Researcher: The target is glutathione peroxidase from Pseudomonadota, possibly a single domain of it: MSQDTPPDRLANDPRSPFHDPAALERGIGVRFNGVERHNVEEYCVSEGWVRVPVGKSLDRRGNPMTVKVNGTVEVWYLS

The starting antibody Fv, with heavy (H:) and light (L:) chains each numbered sequentially, is: VH: QVQLVQSGAEVKKPGASVKVSCKAFGYRFTDYDIHWVRQAPGQGLEWVGWIIPLNGDTNYAQKFQGRVTMTRDTSISTAYMELSRLRSDDTAVYYCARENYFLRHFDIWGQGTMVTVSS VL: DIQMTQSPSSVSASVGDRVTIACRASESVGGWLNWYQQRPGKAPQLLIYAAKYVKSGVPSRFSGSGSGTDFTLTINSLQPEDFATYYCQQRRYFHTTFGGGTKLEIK

Modeller: All structures and effects on binding discussed here are computed, not measured.

Researcher: What does H:Asp31 to Ser, in CDR-H1, do?

Modeller: It is predicted to be advantageous, and this variant becomes the parent. The aspartate rests against target Leu78 but also lies near target Glu36, another negative charge. Serine keeps the Leu78 contact without the charge, so relief of repulsion probably explains the gain, which comes even though L:Phe94 loses touch with target Pro64.

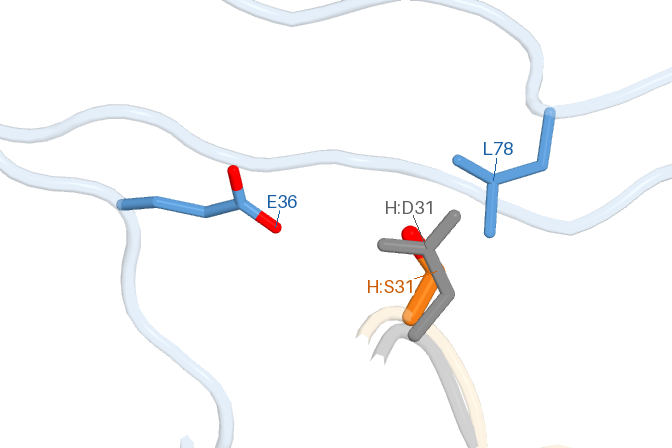
H:Asp31 to Ser beside target Glu36 and Leu78, with the old side chain gray, the new one orange and target residues blue. Each close-up shows one of several predicted models, with close polar atoms joined by dashes; the text counts only contacts that most of the models share.

Researcher: What about H:Leu103 to Lys, in CDR-H3?

Modeller: That variant is predicted to bind far more weakly. Like leucine, lysine lies against target Leu24 and Glu25, and it adds a hydrogen bond to the Glu25 backbone. Other hydrogen bonds appear elsewhere, while H:Leu54 leaves target His38. These contacts hardly explain so large a drop, though partly burying a charge beside Leu24 may be costly.

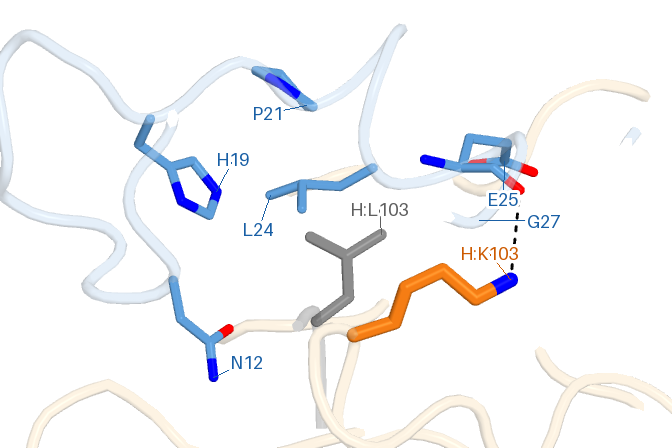
H:Leu103 to Lys, with target Pro21, Leu24, Glu25 and Gly27.

Researcher: How does H:Arg28 to Tyr fare in CDR-H1?

Modeller: It is computed to be strongly unfavorable. Arginine forms a salt bridge with target Glu36, whereas tyrosine finds no lasting contact. A neutral ring apparently cannot stand in for a positive charge opposite this acidic loop residue.

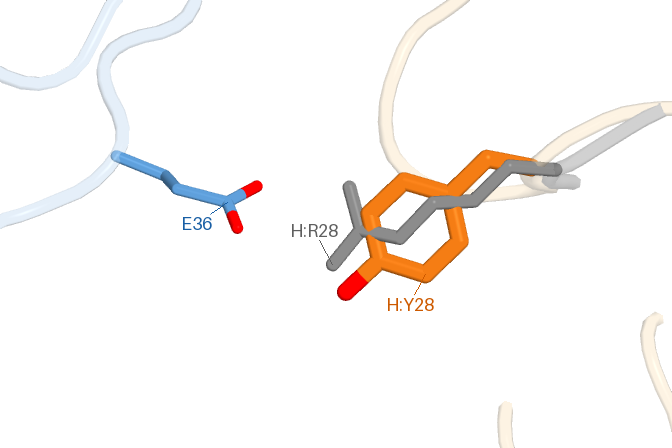
H:Arg28 to Tyr, with target Glu36.

Researcher: And H:Tyr101 to Glu, in CDR-H3?

Modeller: The variant is predicted to bind worse. Tyrosine lies along target His38, Asn39 and Glu41 and hydrogen bonds to Glu41. Glutamate still touches His38 and bonds to the Asn39 backbone, but gives up Glu41. Nearby, target His38 gains a bond to the H:Thr30 backbone and loses its packing with H:Asp33. Losing the ring and its hydroxyl is the likely cost.

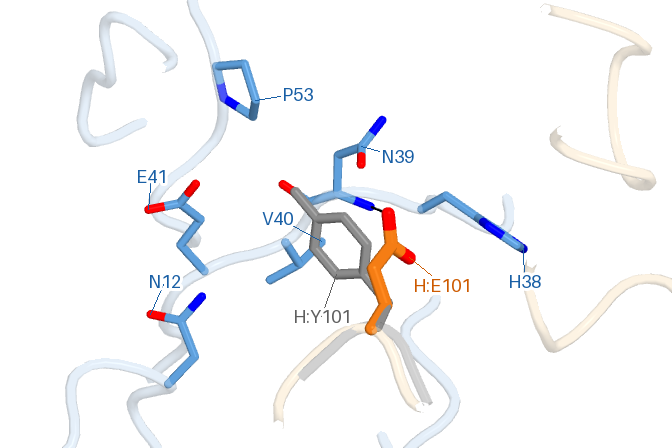
H:Tyr101 to Glu, with target His38, Asn39, Val40 and Glu41.

Researcher: What happens with L:Tyr49 to His, in the framework?

Modeller: The edit is predicted to be damaging. Tyrosine sits against Pro21 and Glu25 in a target helix and hydrogen bonds to Glu25. Histidine only grazes Pro21, and L:Trp32 also loses contact with target Asn12. The shorter side chain probably cannot span the distance to Glu25.

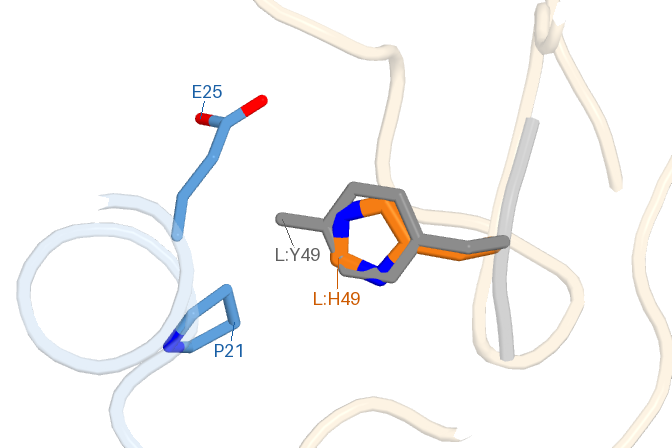
L:Tyr49 to His, with target Pro21 and Glu25.

Researcher: What is the prediction for H:Asn100 to Glu, in CDR-H3?

Modeller: It is computed to be highly unfavorable. Asparagine hydrogen bonds to the backbone of target Leu24, while glutamate merely rests against target Gly27. New contacts of H:Trp50 with target His38 and H:Tyr101 with target Val40 do not compensate. An amide can donate a hydrogen bond to a backbone carbonyl and a carboxylate cannot, which may be the difference.

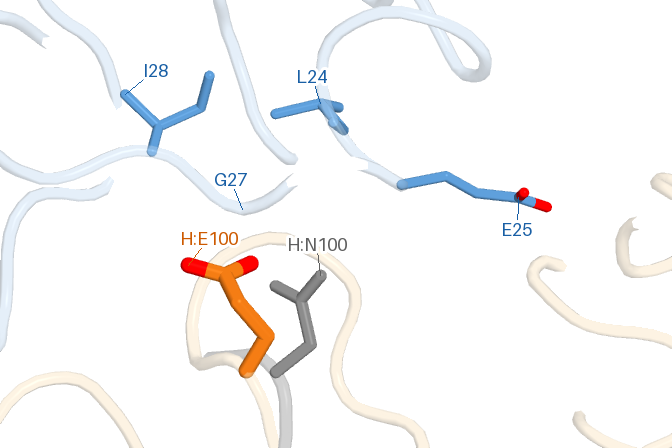
H:Asn100 to Glu, with target Leu24, Glu25, Gly27 and Ile28.

Researcher: In the same loop, how about H:Phe102 to Met?

Modeller: It is predicted to be tolerated, with no clear gain, so the parent stays. Phenylalanine nestles among target Ala11, Asn12, Leu24, Ile28, Val40, Glu41 and Tyr43. Methionine retains Ala11, Asn12 and Leu24 and reaches target Leu10, while H:Asp33 stops packing against target His38. Its flexible, nonpolar chain may fill enough of this largely hydrophobic pocket to replace the ring.

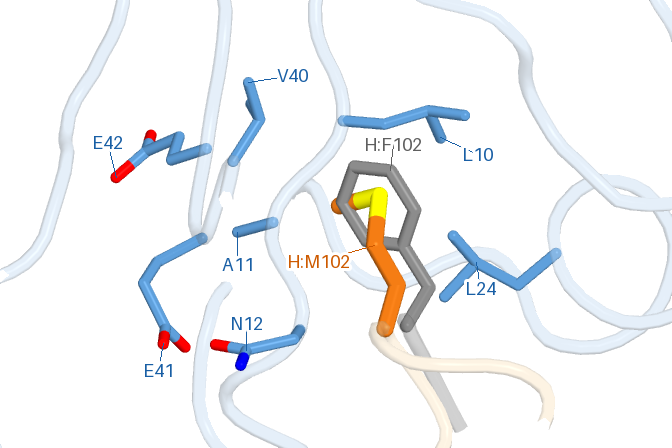
H:Phe102 to Met, with target Leu10, Ala11, Asn12, Leu24 and Val40.

Researcher: What does H:Tyr101 to Ser do?

Modeller: This variant is predicted to bind more weakly. Serine only brushes target Asn12 and His38, losing the tyrosine's packing and its bond to target Glu41. The neighboring H:Phe102 also loses target Ala11. A hydroxyl alone seems insufficient without the ring that carries it out to Glu41.

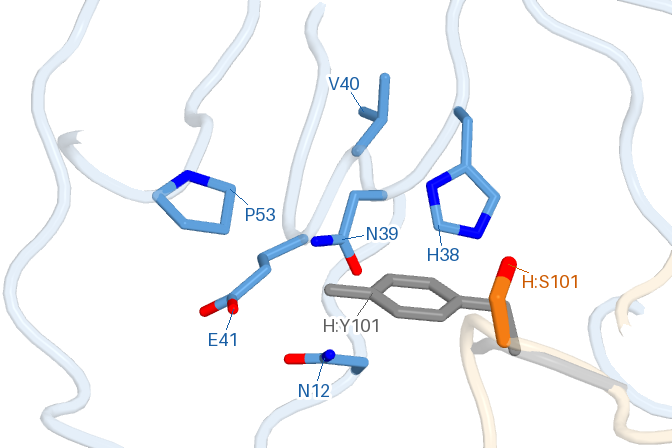
H:Tyr101 to Ser, with target Asn12, His38, Asn39 and Glu41.

Researcher: And L:Trp32 to Thr, in CDR-L1?

Modeller: That is computed to be unfavorable. Tryptophan covers the target loop at Asn12, Asp13 and Pro14, and threonine makes no consistent contact. The broad indole ring presumably supplies a surface that a small side chain cannot match.

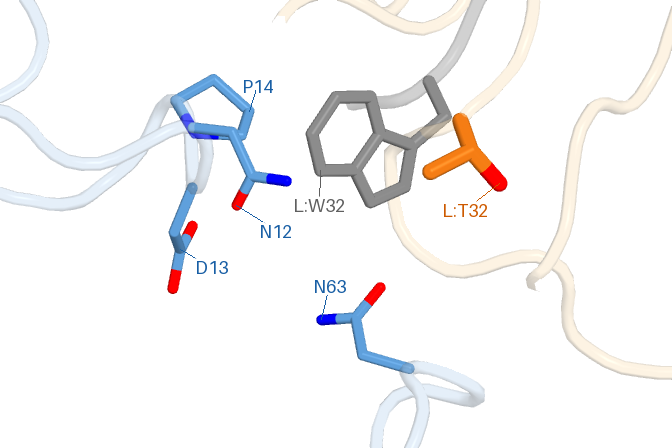
L:Trp32 to Thr, with target Asn12, Asp13, Pro14 and Asn63.

Researcher: How does L:Tyr93 to Leu, in CDR-L3, compare with the parent?

Modeller: Predicted binding is about the same, and the edit is not kept. Although the tyrosine touches target Arg61 and Asn63 in the starting design, it has no stable partner in the parent. Leucine only skims target Leu58 and Gly62, so little seems to be at stake.

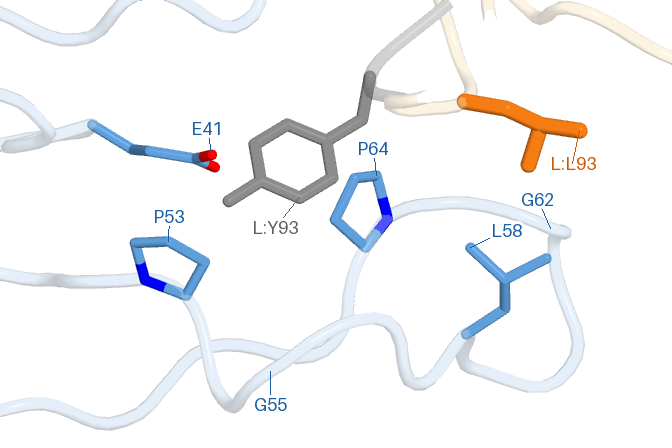
L:Tyr93 to Leu, with target Pro53, Leu58, Gly62 and Pro64.

Researcher: What comes of H:Tyr32 to Lys, in CDR-H1?

Modeller: It is predicted to be severely damaging. Tyrosine leans on target Leu78 in the parent. The lysine variant cannot be placed reliably on the target, so its contacts are unknown. A charged side chain may be a poor partner for that leucine, but this is only an inference.

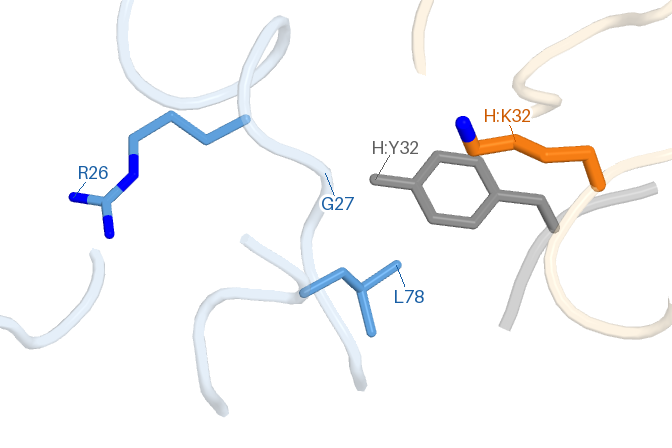
H:Tyr32 to Lys, with target Arg26, Gly27 and Leu78.

Researcher: What about H:Phe102 to Ile?

Modeller: The variant is predicted to bind far worse. Its modelled arrangement is too uncertain to show what replaces the ring's contacts around target Leu24, Ile28 and Tyr43. Since methionine is tolerated, hydrophobicity alone seems not to be enough. Isoleucine branches close to the backbone and may be the wrong shape for the pocket.

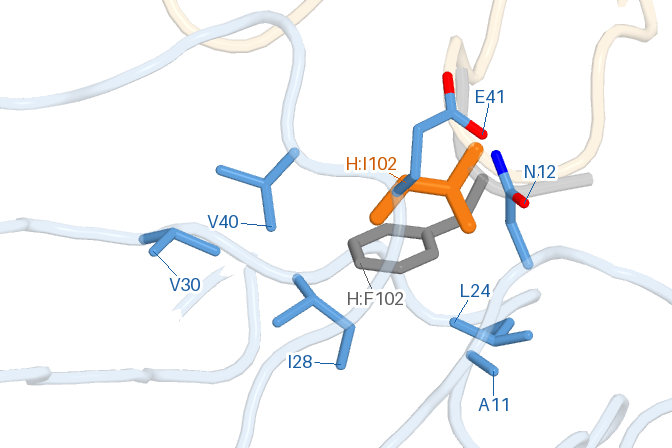
H:Phe102 to Ile, with target Ala11, Leu24, Ile28 and Val40.

Researcher: And H:Thr30 to Met, in CDR-H1?

Modeller: It is computed to be roughly neutral, leaving the parent unchanged. Threonine has only a glancing contact with target Glu36, and methionine holds none. The position appears to lie at the margin of the interface.

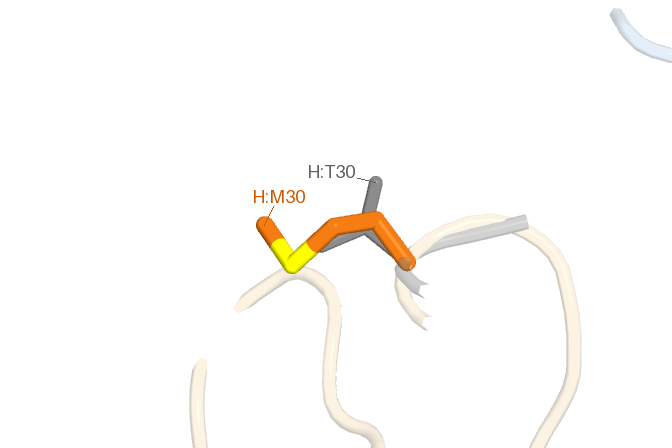
H:Thr30 to Met, with no target residue near enough to be drawn.

Researcher: How does H:Leu103 to Ser fare?

Modeller: It is predicted to bind more tightly, and it joins H:Ser31 in the new parent. Leucine's packing against target Leu24 and Glu25 gives way to a hydrogen bond from serine to the Leu24 backbone. H:Asn100 gives up its own bond to that backbone, bonds instead to the backbone of target Ile28, and settles against target Gly27 and Leu78. A small polar side chain seems to let both binder residues engage the target's main chain.

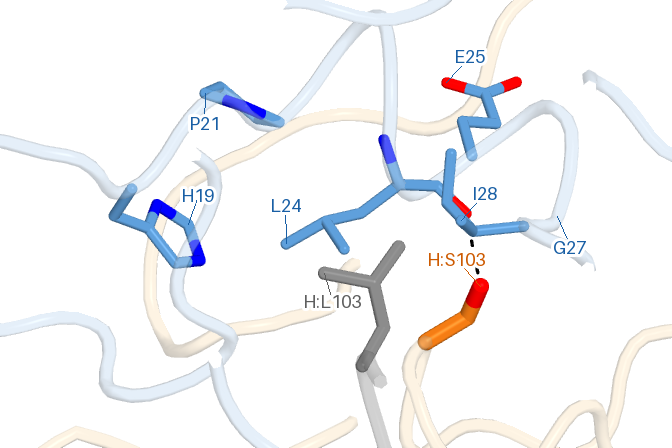
H:Leu103 to Ser, with target Leu24, Glu25, Gly27 and Ile28.

Researcher: What happens with L:Gly31 to Leu, in CDR-L1?

Modeller: The edit is computed to be very unfavorable. Leucine turns glycine's faint contact with target Pro14 into real packing, and L:Tyr93 meets target Pro64. However, H:Ser103 and L:Arg92 lose their bonds to the backbones of target Leu24 and Arg61, respectively. The added bulk may shift the binder, at a cost that outweighs separating L:Arg92 from the like charge of target Arg15.

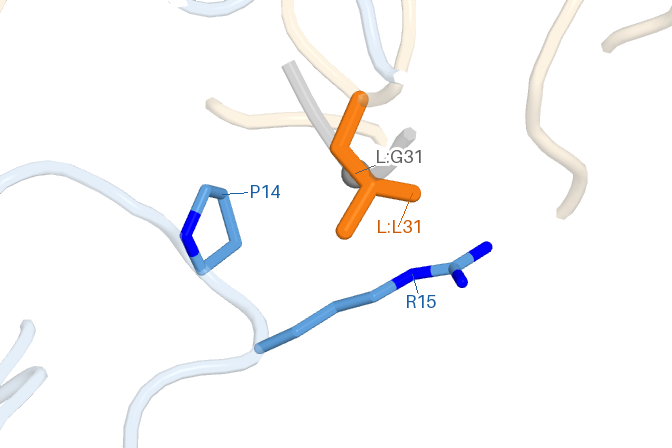
L:Gly31 to Leu, with target Pro14 and Arg15.

Researcher: What does H:Tyr101 to Glu do now that the parent carries H:Ser103?

Modeller: Here it is predicted to bind much worse. Tyrosine spans target His38 through Glu41 and bonds to Glu41, whereas glutamate holds only Asn39, through packing and a backbone hydrogen bond. H:Asp33 loses packing with target His38, and H:Phe102 with target Ile28. Target Arg61 gains contact with L:Tyr93 but loses its bond to L:Arg92. Again the ring appears to matter, and an acid near Glu41 may add repulsion.

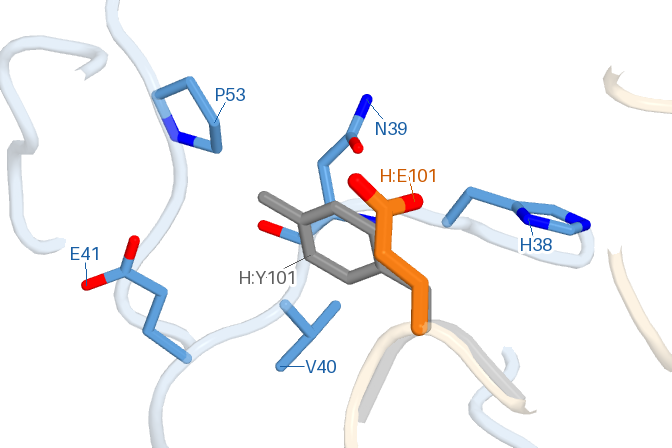
H:Tyr101 to Glu, with target His38, Asn39, Val40, Glu41 and Pro53.

Researcher: And H:His105 to Ile, in CDR-H3?

Modeller: It is predicted to be tolerated but no better, so histidine stays. Histidine lightly touches target Leu24 and Glu25, and isoleucine just grazes Glu25. Elsewhere, L:Arg92 loses its contacts with target Arg61 and Gly62 but also escapes the like charge of target Arg15, changes that may offset each other.

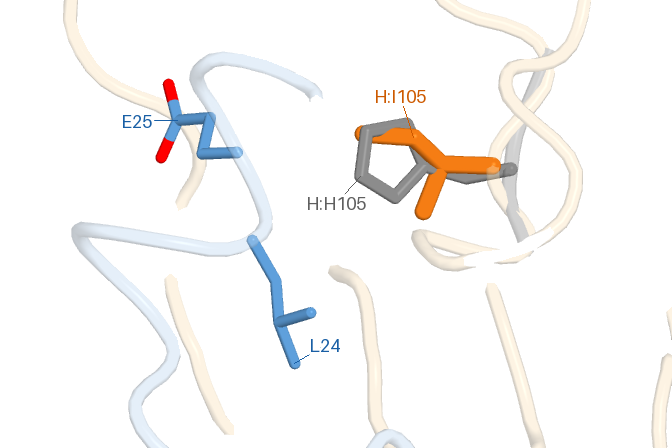
H:His105 to Ile, with target Leu24 and Glu25.

Researcher: Which design is best overall?

Modeller: The one combining H:Asp31 to Ser with H:Leu103 to Ser. It is predicted to bind far better than the starting design, and its interface is modelled with confidence. Its sequence is: VH: QVQLVQSGAEVKKPGASVKVSCKAFGYRFTSYDIHWVRQAPGQGLEWVGWIIPLNGDTNYAQKFQGRVTMTRDTSISTAYMELSRLRSDDTAVYYCARENYFSRHFDIWGQGTMVTVSS VL: DIQMTQSPSSVSASVGDRVTIACRASESVGGWLNWYQQRPGKAPQLLIYAAKYVKSGVPSRFSGSGSGTDFTLTINSLQPEDFATYYCQQRRYFHTTFGGGTKLEIK

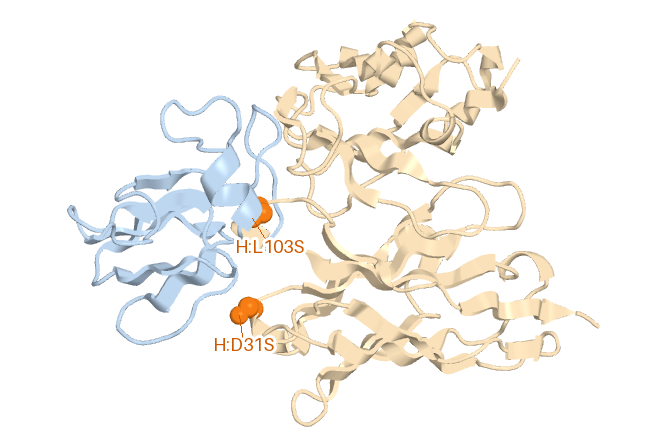
The whole final complex, with the target pale blue, the binder pale orange and the side chains that differ from the start as orange spheres.

Researcher: So what does this target want from a binder?

Modeller: The predictions favor an interface centered on CDR-H3. H:Tyr101 supplies a ring and a hydrogen bond to target Glu41, which also pairs with H:Arg104. The pocket around target Leu24 and Ile28 takes H:Phe102 or a flexible methionine. H:Asn100 and H:Ser103 offer compact, neutral, polar groups to the target backbone.

Around that center, they favor a positive H:Arg28 opposite target Glu36, with an uncharged H:Ser31 nearby. Large aromatics are preferred at H:Tyr32 against target Leu78, L:Trp32 over target Asn12 to Pro14, and L:Tyr49 against target Pro21 and Glu25. The edits at H:Thr30, H:His105 and L:Tyr93 make little difference.

They argue against acids at H:31, H:100 and H:101, lysine at H:32 or H:103, isoleucine at H:102, bulk at L:31, and shrinking H:Tyr101, L:Trp32 or L:Tyr49. Added contacts alone do not ensure better predicted binding: the favored side chains suit the local charge and shape.